A nanobody against a bacterial cytoplasmic protein

The target is a bacterial cytoplasmic protein, or possibly one domain of it: MINHFEEAHRFSRFNRKSLESDSTCGCFYCIEIYHPEKIDDWADEDENTAICPYCGIDSVIGESSGYPITKEFLKSMHEVWF

The starting design is a 121-residue nanobody: QVQLVESGGGLVQAGDSLRLSCAASGLSSDDYYMGWFRQAPGREREFVASIRSNTDTTYGTDSVKGRFAISRDNAKNTMYLQMNSLKPEDTAVYYCAAFEYEYYGRRKMYWGQGTQVTVSS

Predicted structure:
């Protein structure tokens, strides 16, 4: 069985370029959904991985991932990864 | 092995202040997250405030903005939560949490044992 919640995680890393073209993203730790313009802190050596502006955890995925950015999907990711 | 030790909880009156401490050991990276969460009886654990070690960037939930302040002492590897103007609804077990920002693999969140804060009216 393919687990979409596990598969979606890869879109939470090195996602700066993708997020810059998105209008919606969400954090699968704190379940906040917002416009990527709210992101002002970036992890890794090249500053390419988004840090959630509400909780400070690098667990943000955008609509360009192809997964639904909904509270239900993010909560399910939370259960898998946290 | 990462260990987190909370201290500073107790019983106080509404309007009082309290300062929580979380001493961390065993973290191998200089760029890590430390945060405070709280859980009242019958409620889900909720985020309170956090700080990024590398930049001292802070985050905090709206319900405590203006009353709680998070800070860090890098030399002691210790995070603090200054809680002012305490209200009975702040009553909870407060947990320290930490993780190192991971670029690969599964995340590992470390938790302390918790310290009780009780605010009487």
């Amino acid at each position: 069985m393919i687990n979409h919640f596990e598969e979606a995680h890869r879109f939470s890393r090195f996602n700066r370029k993708s997020l810059e073209s998105d209008s919606t993203c969400g954090c699968f730790y704190c379940i906040e959904i917002y416009h990527p313009e709210k992101i002002d802190d970036w992890a890794d050596e090249d500053e390419n991985t988004a840090i959630c502006p509400y909780c400070g955890i690098d667990s943000v995925i955008g609509e360009s991932s192809g997964y639904p950015i909904t509270k239900e999907f993010l909560k399910s990711m939370h259960e898998v990864w946290f | 092995q990462v260990q987190l030790v909370e201290s500073g909880g107790g019983l106080v009156q509404a309007g009082d202040s309290l300062r929580l401490s979380c001493a961390a050991s065993g973290l191998s990276s200089d760029d890590y997250y430390m945060g405070w969460f709280r859980q009242a009886p019958g409620r889900e654990r909720e985020f309170v405030a956090s700080i990024r070690s590398n930049t001292d960037t802070t985050y905090g939930t709206d319900s405590v903005k203006g009353r709680f302040a998070i800070s860090r002492d890098n030399a002691k590897n210790t995070m603090y939560l200054q809680m002012n103007s305490l209200k009975p609804e702040d009553t909870a077990v407060y947990y320290c949490a930490a993780f190192e920002y991971e670029y690969y693999g599964r995340r590992k969140m470390y938790w302390g044992q918790g310290t009780q804060v009780t605010v009487s009216s």

All structures and binding effects here are computed, not measured. Residues are numbered sequentially along each chain, not by an antibody scheme.

The nanobody starts out over the target's Pro53 to Asp58 loop. Its Tyr33, Phe47, Tyr59 and Phe99 cover that loop, while its Phe37 and Met109 meet target Tyr29. Salt bridges join binder Arg52 to target Asp41 and binder Arg107 to target Asp58.

The first variant puts arginine in place of Tyr33 in CDR1 and asparagine in place of Arg52 in CDR2, and ranks far lower than the start. Tyr33 lay against target Gly56 and Ile57, while Arg52 paired with target Asp41 and hydrogen-bonded to the Trp42 backbone. The variant cannot be placed reliably, and the two swaps cannot be judged separately.

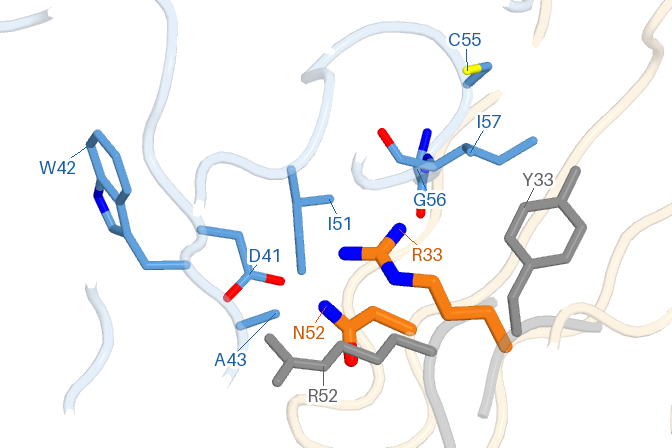
Arginine at 33 and asparagine at 52, laid onto the earlier pose near target Asp41, Trp42, Gly56 and Ile57, with old side chains gray, new ones orange and target residues blue. These views use one predicted model apiece and draw its polar contacts as dashes; the text follows the consensus of the predictions, so the two can differ.

Leucine in place of Ser50 in CDR2 ranks worse. The serine hydrogen-bonds to the backbone of target Cys55. Leucine is bulkier and has no hydroxyl, which may be why no dependable pose emerges.

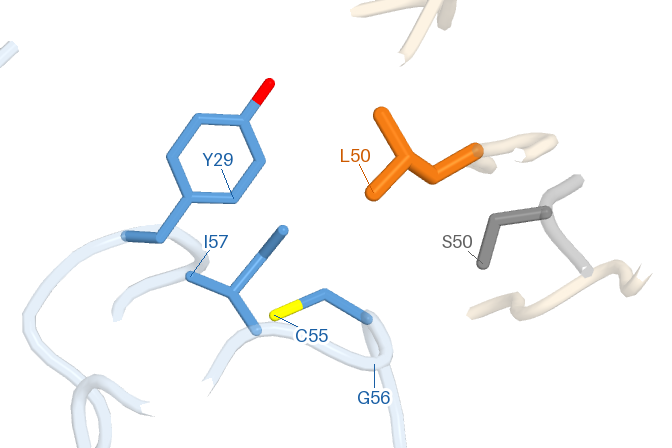
Leucine in place of Ser50, near target Cys55 and Gly56.

With glutamine in place of Tyr59 in CDR2, predicted binding is essentially unchanged. Glutamine still meets target Pro53 and Gly56 but gives up Tyr54, Cys55 and a hydrogen bond to Asp41. The ring seems dispensable in this pose, and the start remains the running best.

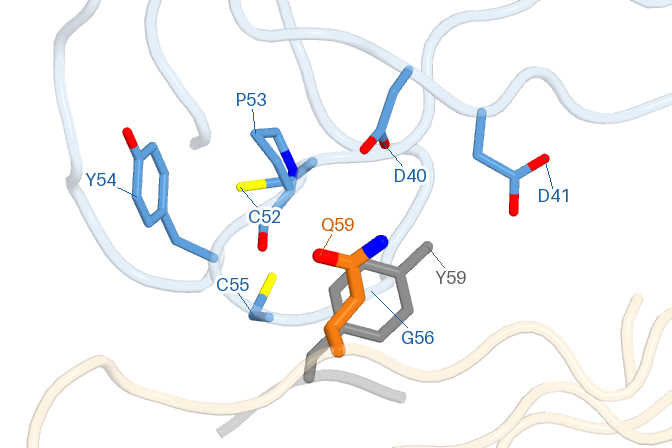
Glutamine in place of Tyr59, near target Asp41 and Pro53 to Gly56.

Glutamate in place of Tyr103 in CDR3 ranks higher and becomes the running best. The tyrosine lay against target Asp44, with hydrogen bonds involving the backbone there and at target Arg13. Glutamate instead brings a like charge near Asp44, and the pose shifts. Binder Arg52 lets go of the target, binder Tyr33 bonds to the Gly56 backbone, and binder Phe47 gains Tyr29 and Cys30. The benefit probably comes from this reseating, since glutamate's own contact looks unfavorable.

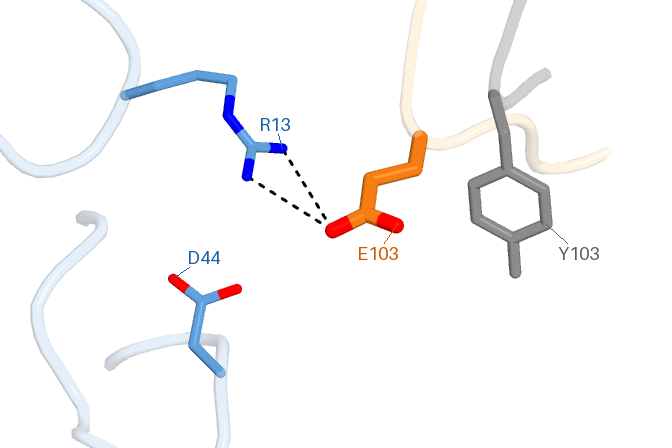
Glutamate in place of Tyr103, near target Arg13 and Asp44, with the old binder laid onto the new pose.

Alanine in place of Phe99 in CDR3 is predicted to destabilize the complex. The ring spans target Tyr29, Ile57 and Phe82, whereas alanine reaches only Tyr29. Further along the loop, binder Tyr104 loses target Arg13 and binder Arg106 loses its salt bridge to target Glu6. Alanine apparently offers nothing to offset these losses.

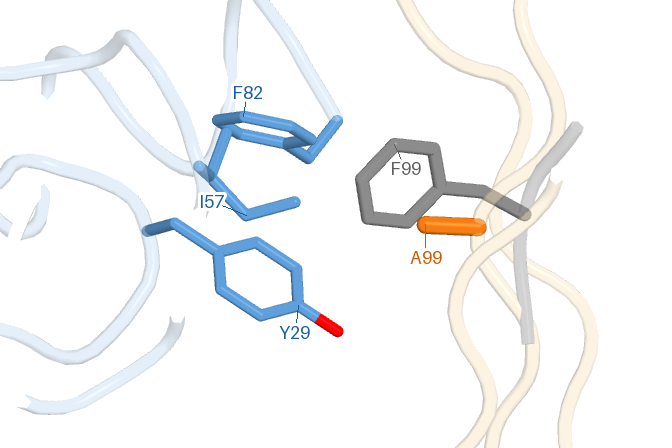
Alanine in place of Phe99, near target Tyr29, Ile57 and Phe82.

Predicted binding is reduced with tyrosine in place of Gly105 in CDR3. Glycine only grazes target Trp81, and tyrosine only grazes target Arg13. The nanobody moves, restoring its Arg52 salt bridge but breaking the one between its Glu44 and target Lys75. This stretch may need glycine's small size or backbone freedom.

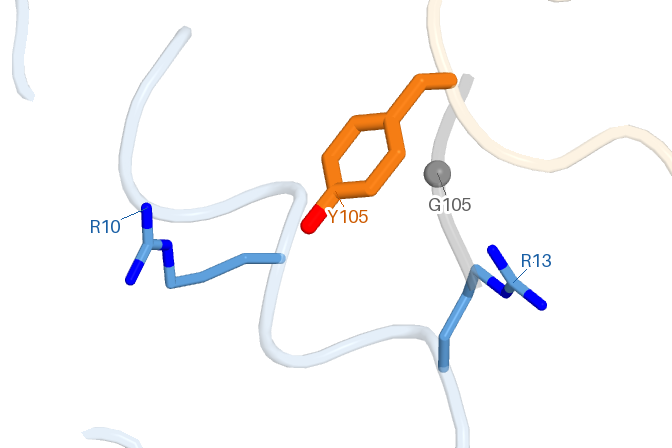
Tyrosine in place of Gly105, near target Arg10 and Arg13, with the old binder laid onto the new pose.

Valine in place of Tyr33 ranks level with the running best and is not kept. It retains target Ile57 but loses the contact and hydrogen bond with Gly56, suggesting that a small hydrophobic group suffices here.

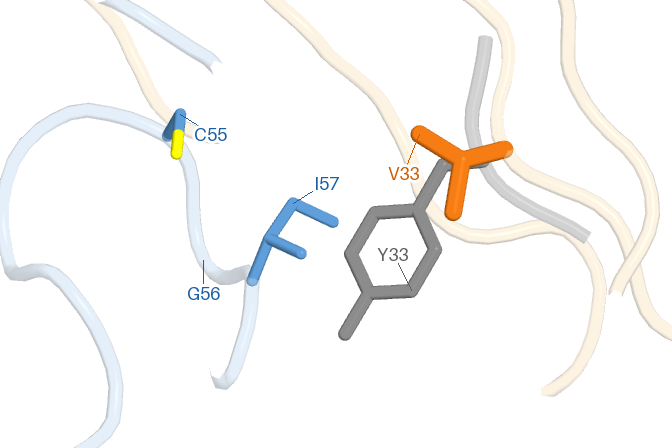
Valine in place of Tyr33, near target Gly56 and Ile57.

A variant with tryptophan in place of Phe99 ranks much worse. Its position on the target is uncertain, perhaps because the larger ring does not fit where phenylalanine sat among target Tyr29, Ile57 and Phe82.

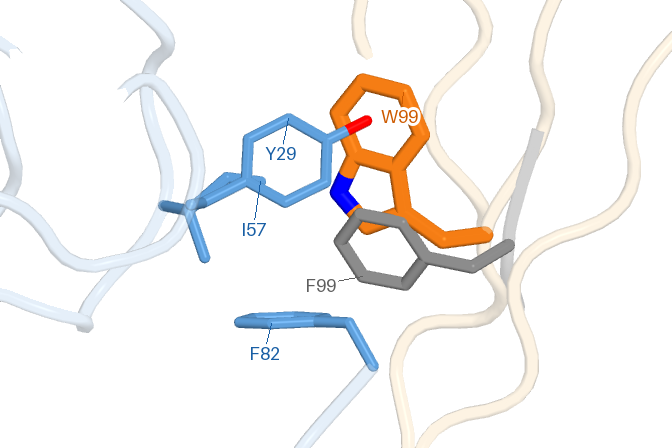
Tryptophan in place of Phe99, laid onto the earlier pose near target Tyr29, Ile57 and Phe82.

Leucine in place of Tyr59 ranks lower. In the running best, the ring covers target Tyr54, Cys55 and Gly56. Leucine meets only Pro53, and the pose shifts, costing the salt bridge to target Lys75 and binder Phe47's contact with target Tyr29. A branched side chain may sit poorly on this loop, though the tolerated glutamine was tested in a different pose.

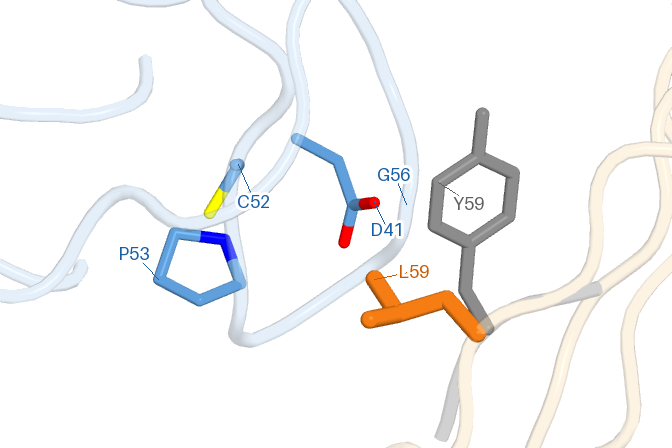
Leucine in place of Tyr59, near target Pro53 and Gly56, with the old binder laid onto the new pose.

Together, aspartate in place of Tyr59 and arginine in place of Tyr101 in CDR3 greatly reduce predicted binding. The pair removes the ring over target Tyr54 to Gly56 and a faint contact with target Asp58, and leaves no trustworthy pose. Either new charge could be responsible.

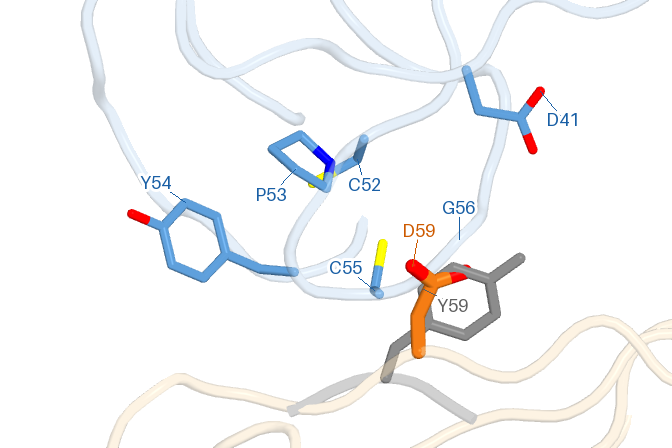
Aspartate in place of Tyr59, near target Asp41 and Pro53 to Gly56.

Phenylalanine in place of Tyr59, with proline in place of Tyr101, leaves the ranking about the same. Phenylalanine covers the same target residues as tyrosine, and proline makes no lasting contact. Neither the hydroxyl at 59 nor the ring at 101 appears essential. The running best still carries only Glu103.

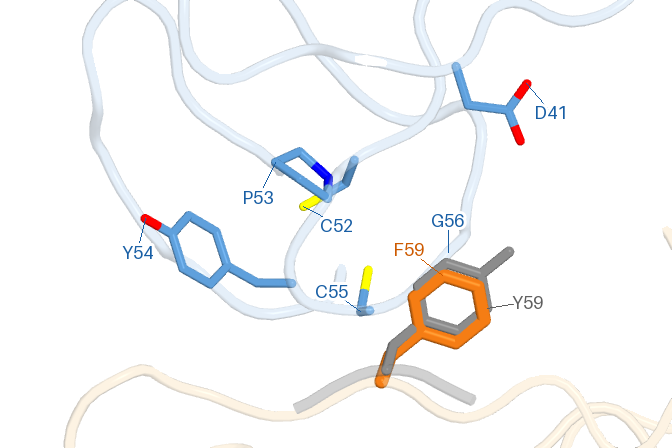
Phenylalanine in place of Tyr59, near target Tyr54 to Gly56.

Asparagine in place of Arg106 in CDR3 is predicted to destabilize the complex severely. Arginine pairs with target Glu6, bonds to the Val80 backbone and lies along Val80 and Trp81. Short, neutral asparagine holds none of these, so reach or charge probably matters. The nanobody also shifts, regaining target Asp41 while its Phe47 leaves target Tyr29 and Cys30.

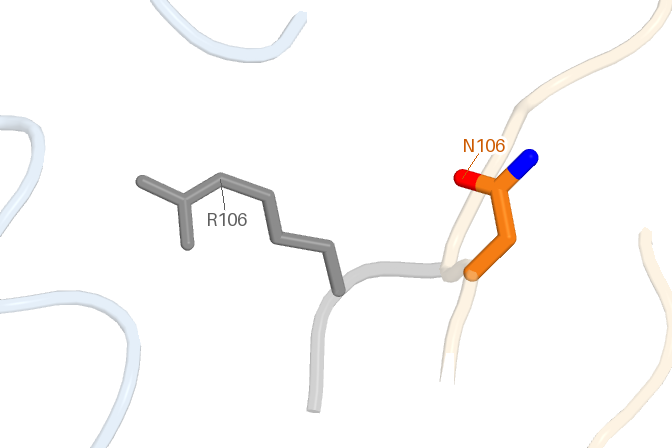
Asparagine in place of Arg106, with the old binder laid onto the new pose and no target residue close enough to draw.

The variant with glycine in place of Arg107 in CDR3 ranks far lower. Arginine forms a salt bridge with target Asp58 and rests against Phe82, while its backbone bonds to that of Trp81. Without the side chain, no convincing pose is found, which suggests an anchoring role.

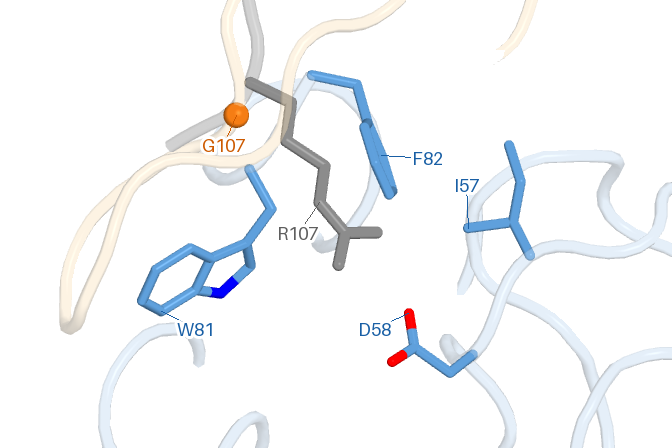
Glycine in place of Arg107, near target Asp58, Trp81 and Phe82.

Isoleucine in place of Tyr33 makes no real difference to the ranking and is not carried forward. Like valine, it keeps target Ile57 and loses Gly56. Binder Tyr101 and Arg107 gain hydrogen bonds to target Asp58 without evident net benefit.

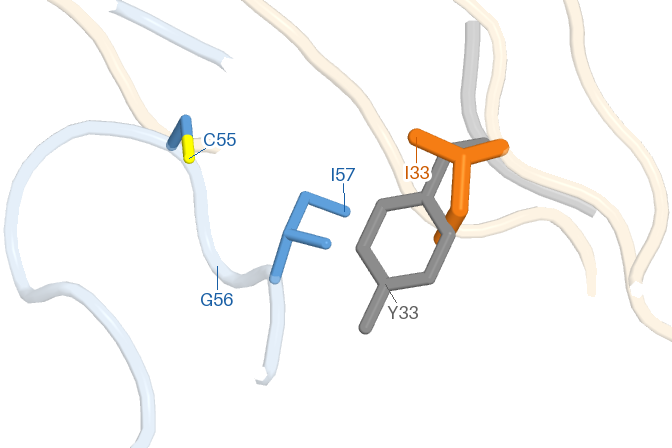
Isoleucine in place of Tyr33, near target Gly56 and Ile57.

Predicted binding is sharply reduced by tryptophan in place of Arg107. As with glycine, the complex cannot be modelled reliably. Tryptophan offers ample surface for target Phe82 but no charge for Asp58, so bulk alone seems unable to replace arginine.

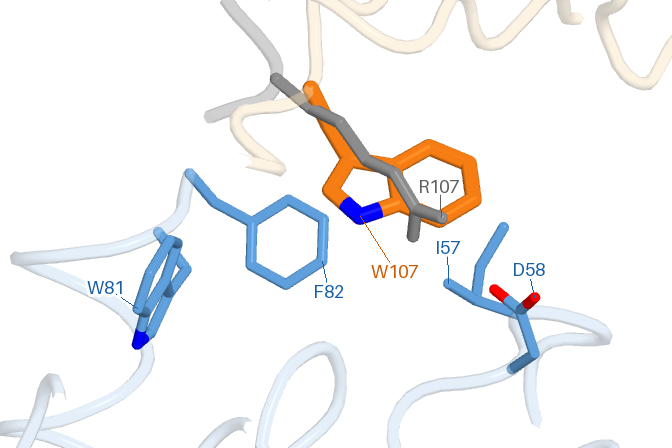
Tryptophan in place of Arg107, near target Asp58, Trp81 and Phe82.

Tryptophan in place of Tyr59, combined with lysine in place of Arg106, ranks better, and both swaps join the running best. Tryptophan covers target Tyr54 to Gly56 with a broader ring. Lysine stays along target Val80 and Trp81 but lacks arginine's Glu6 salt bridge and backbone hydrogen bond, so those appear dispensable. Neither swap can be credited alone.

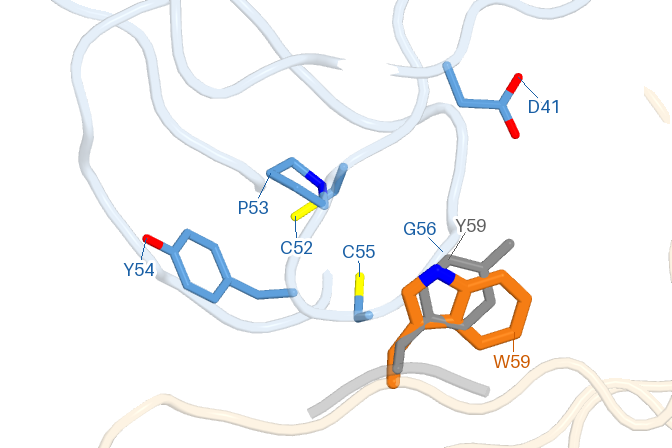
Tryptophan in place of Tyr59, near target Tyr54 to Gly56.

Predicted binding is improved by proline in place of Phe99, giving a new running best. Proline touches only target Tyr29, just as alanine did, so its own contacts do not explain the gain. However, binder Tyr33 now meets target Tyr29 and Cys55, and moves its hydrogen bond from the Gly56 backbone to that of Cys55. Proline may constrain the base of CDR3 in a way that lets Tyr33 settle in.

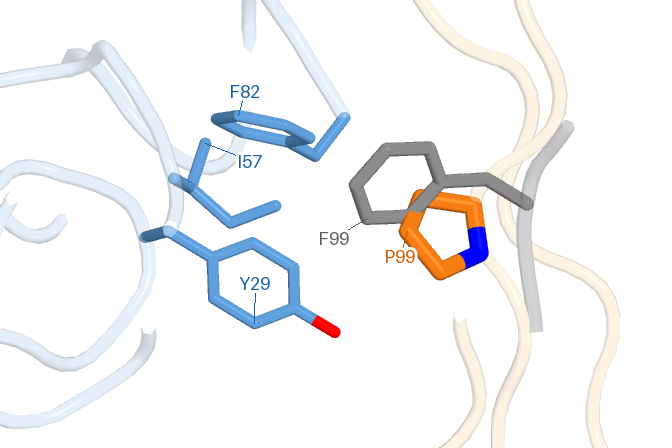
Proline in place of Phe99, near target Tyr29, Ile57 and Phe82.

Arginine in place of Tyr33, paired with leucine in place of Gly105, ranks far worse. Arginine keeps target Ile57 and bonds to the Gly56 backbone, but gives up Tyr29 and Cys55. Leucine leans on target Arg13, where glycine had brushed His9 and Trp81. Either swap could account for the drop, and neither is kept.

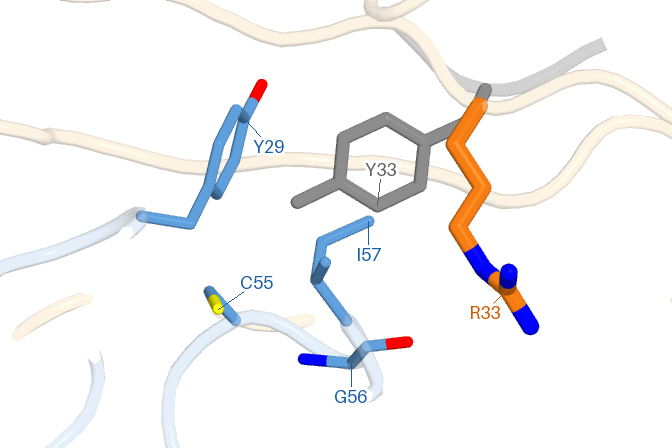
Arginine in place of Tyr33, near target Tyr29 and Cys55 to Ile57.

The best design overall carries Trp59, Pro99, Glu103 and Lys106. It ranks far higher than the start, and its interface is predicted with confidence: QVQLVESGGGLVQAGDSLRLSCAASGLSSDDYYMGWFRQAPGREREFVASIRSNTDTTWGTDSVKGRFAISRDNAKNTMYLQMNSLKPEDTAVYYCAAPEYEEYGKRKMYWGQGTQVTVSS

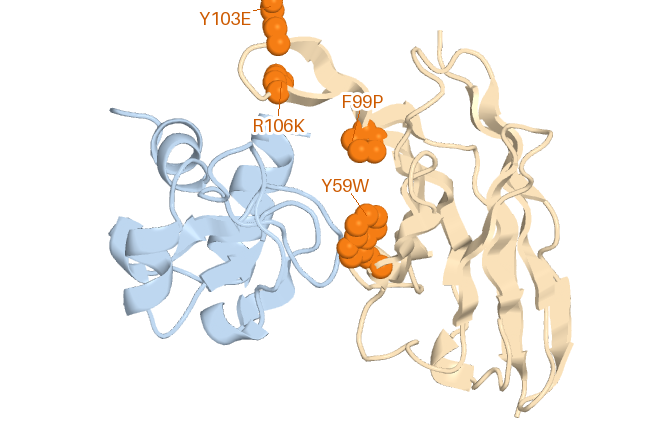
The final complex, with the target pale blue, the binder pale orange and side chains that differ from the start as orange spheres.

The predictions favor a binder that covers the target's Tyr54 to Ile57 loop and surrounds its Tyr29. On the binder, that means an aromatic ring at 59, a small hydrogen-bonding serine at 50, and tyrosine or another hydrophobic residue at 33. Binder Phe37, Phe47, Pro99 and Met109 supply nonpolar surface around target Tyr29, and binder Glu44 pairs with target Lys75.

At the target's C-terminal end, the predictions favor binder Arg107 to engage Asp58 and Phe82, and a long, positive side chain at 106 along Trp81. Glutamate is preferred to tyrosine at 103, apparently for its effect on the pose. Swaps to avoid are leucine at 50 or 59, alanine or tryptophan at 99, tyrosine at 105, asparagine at 106, and glycine or tryptophan at 107. Arginine at 33 is also suspect, although it appears only alongside other swaps.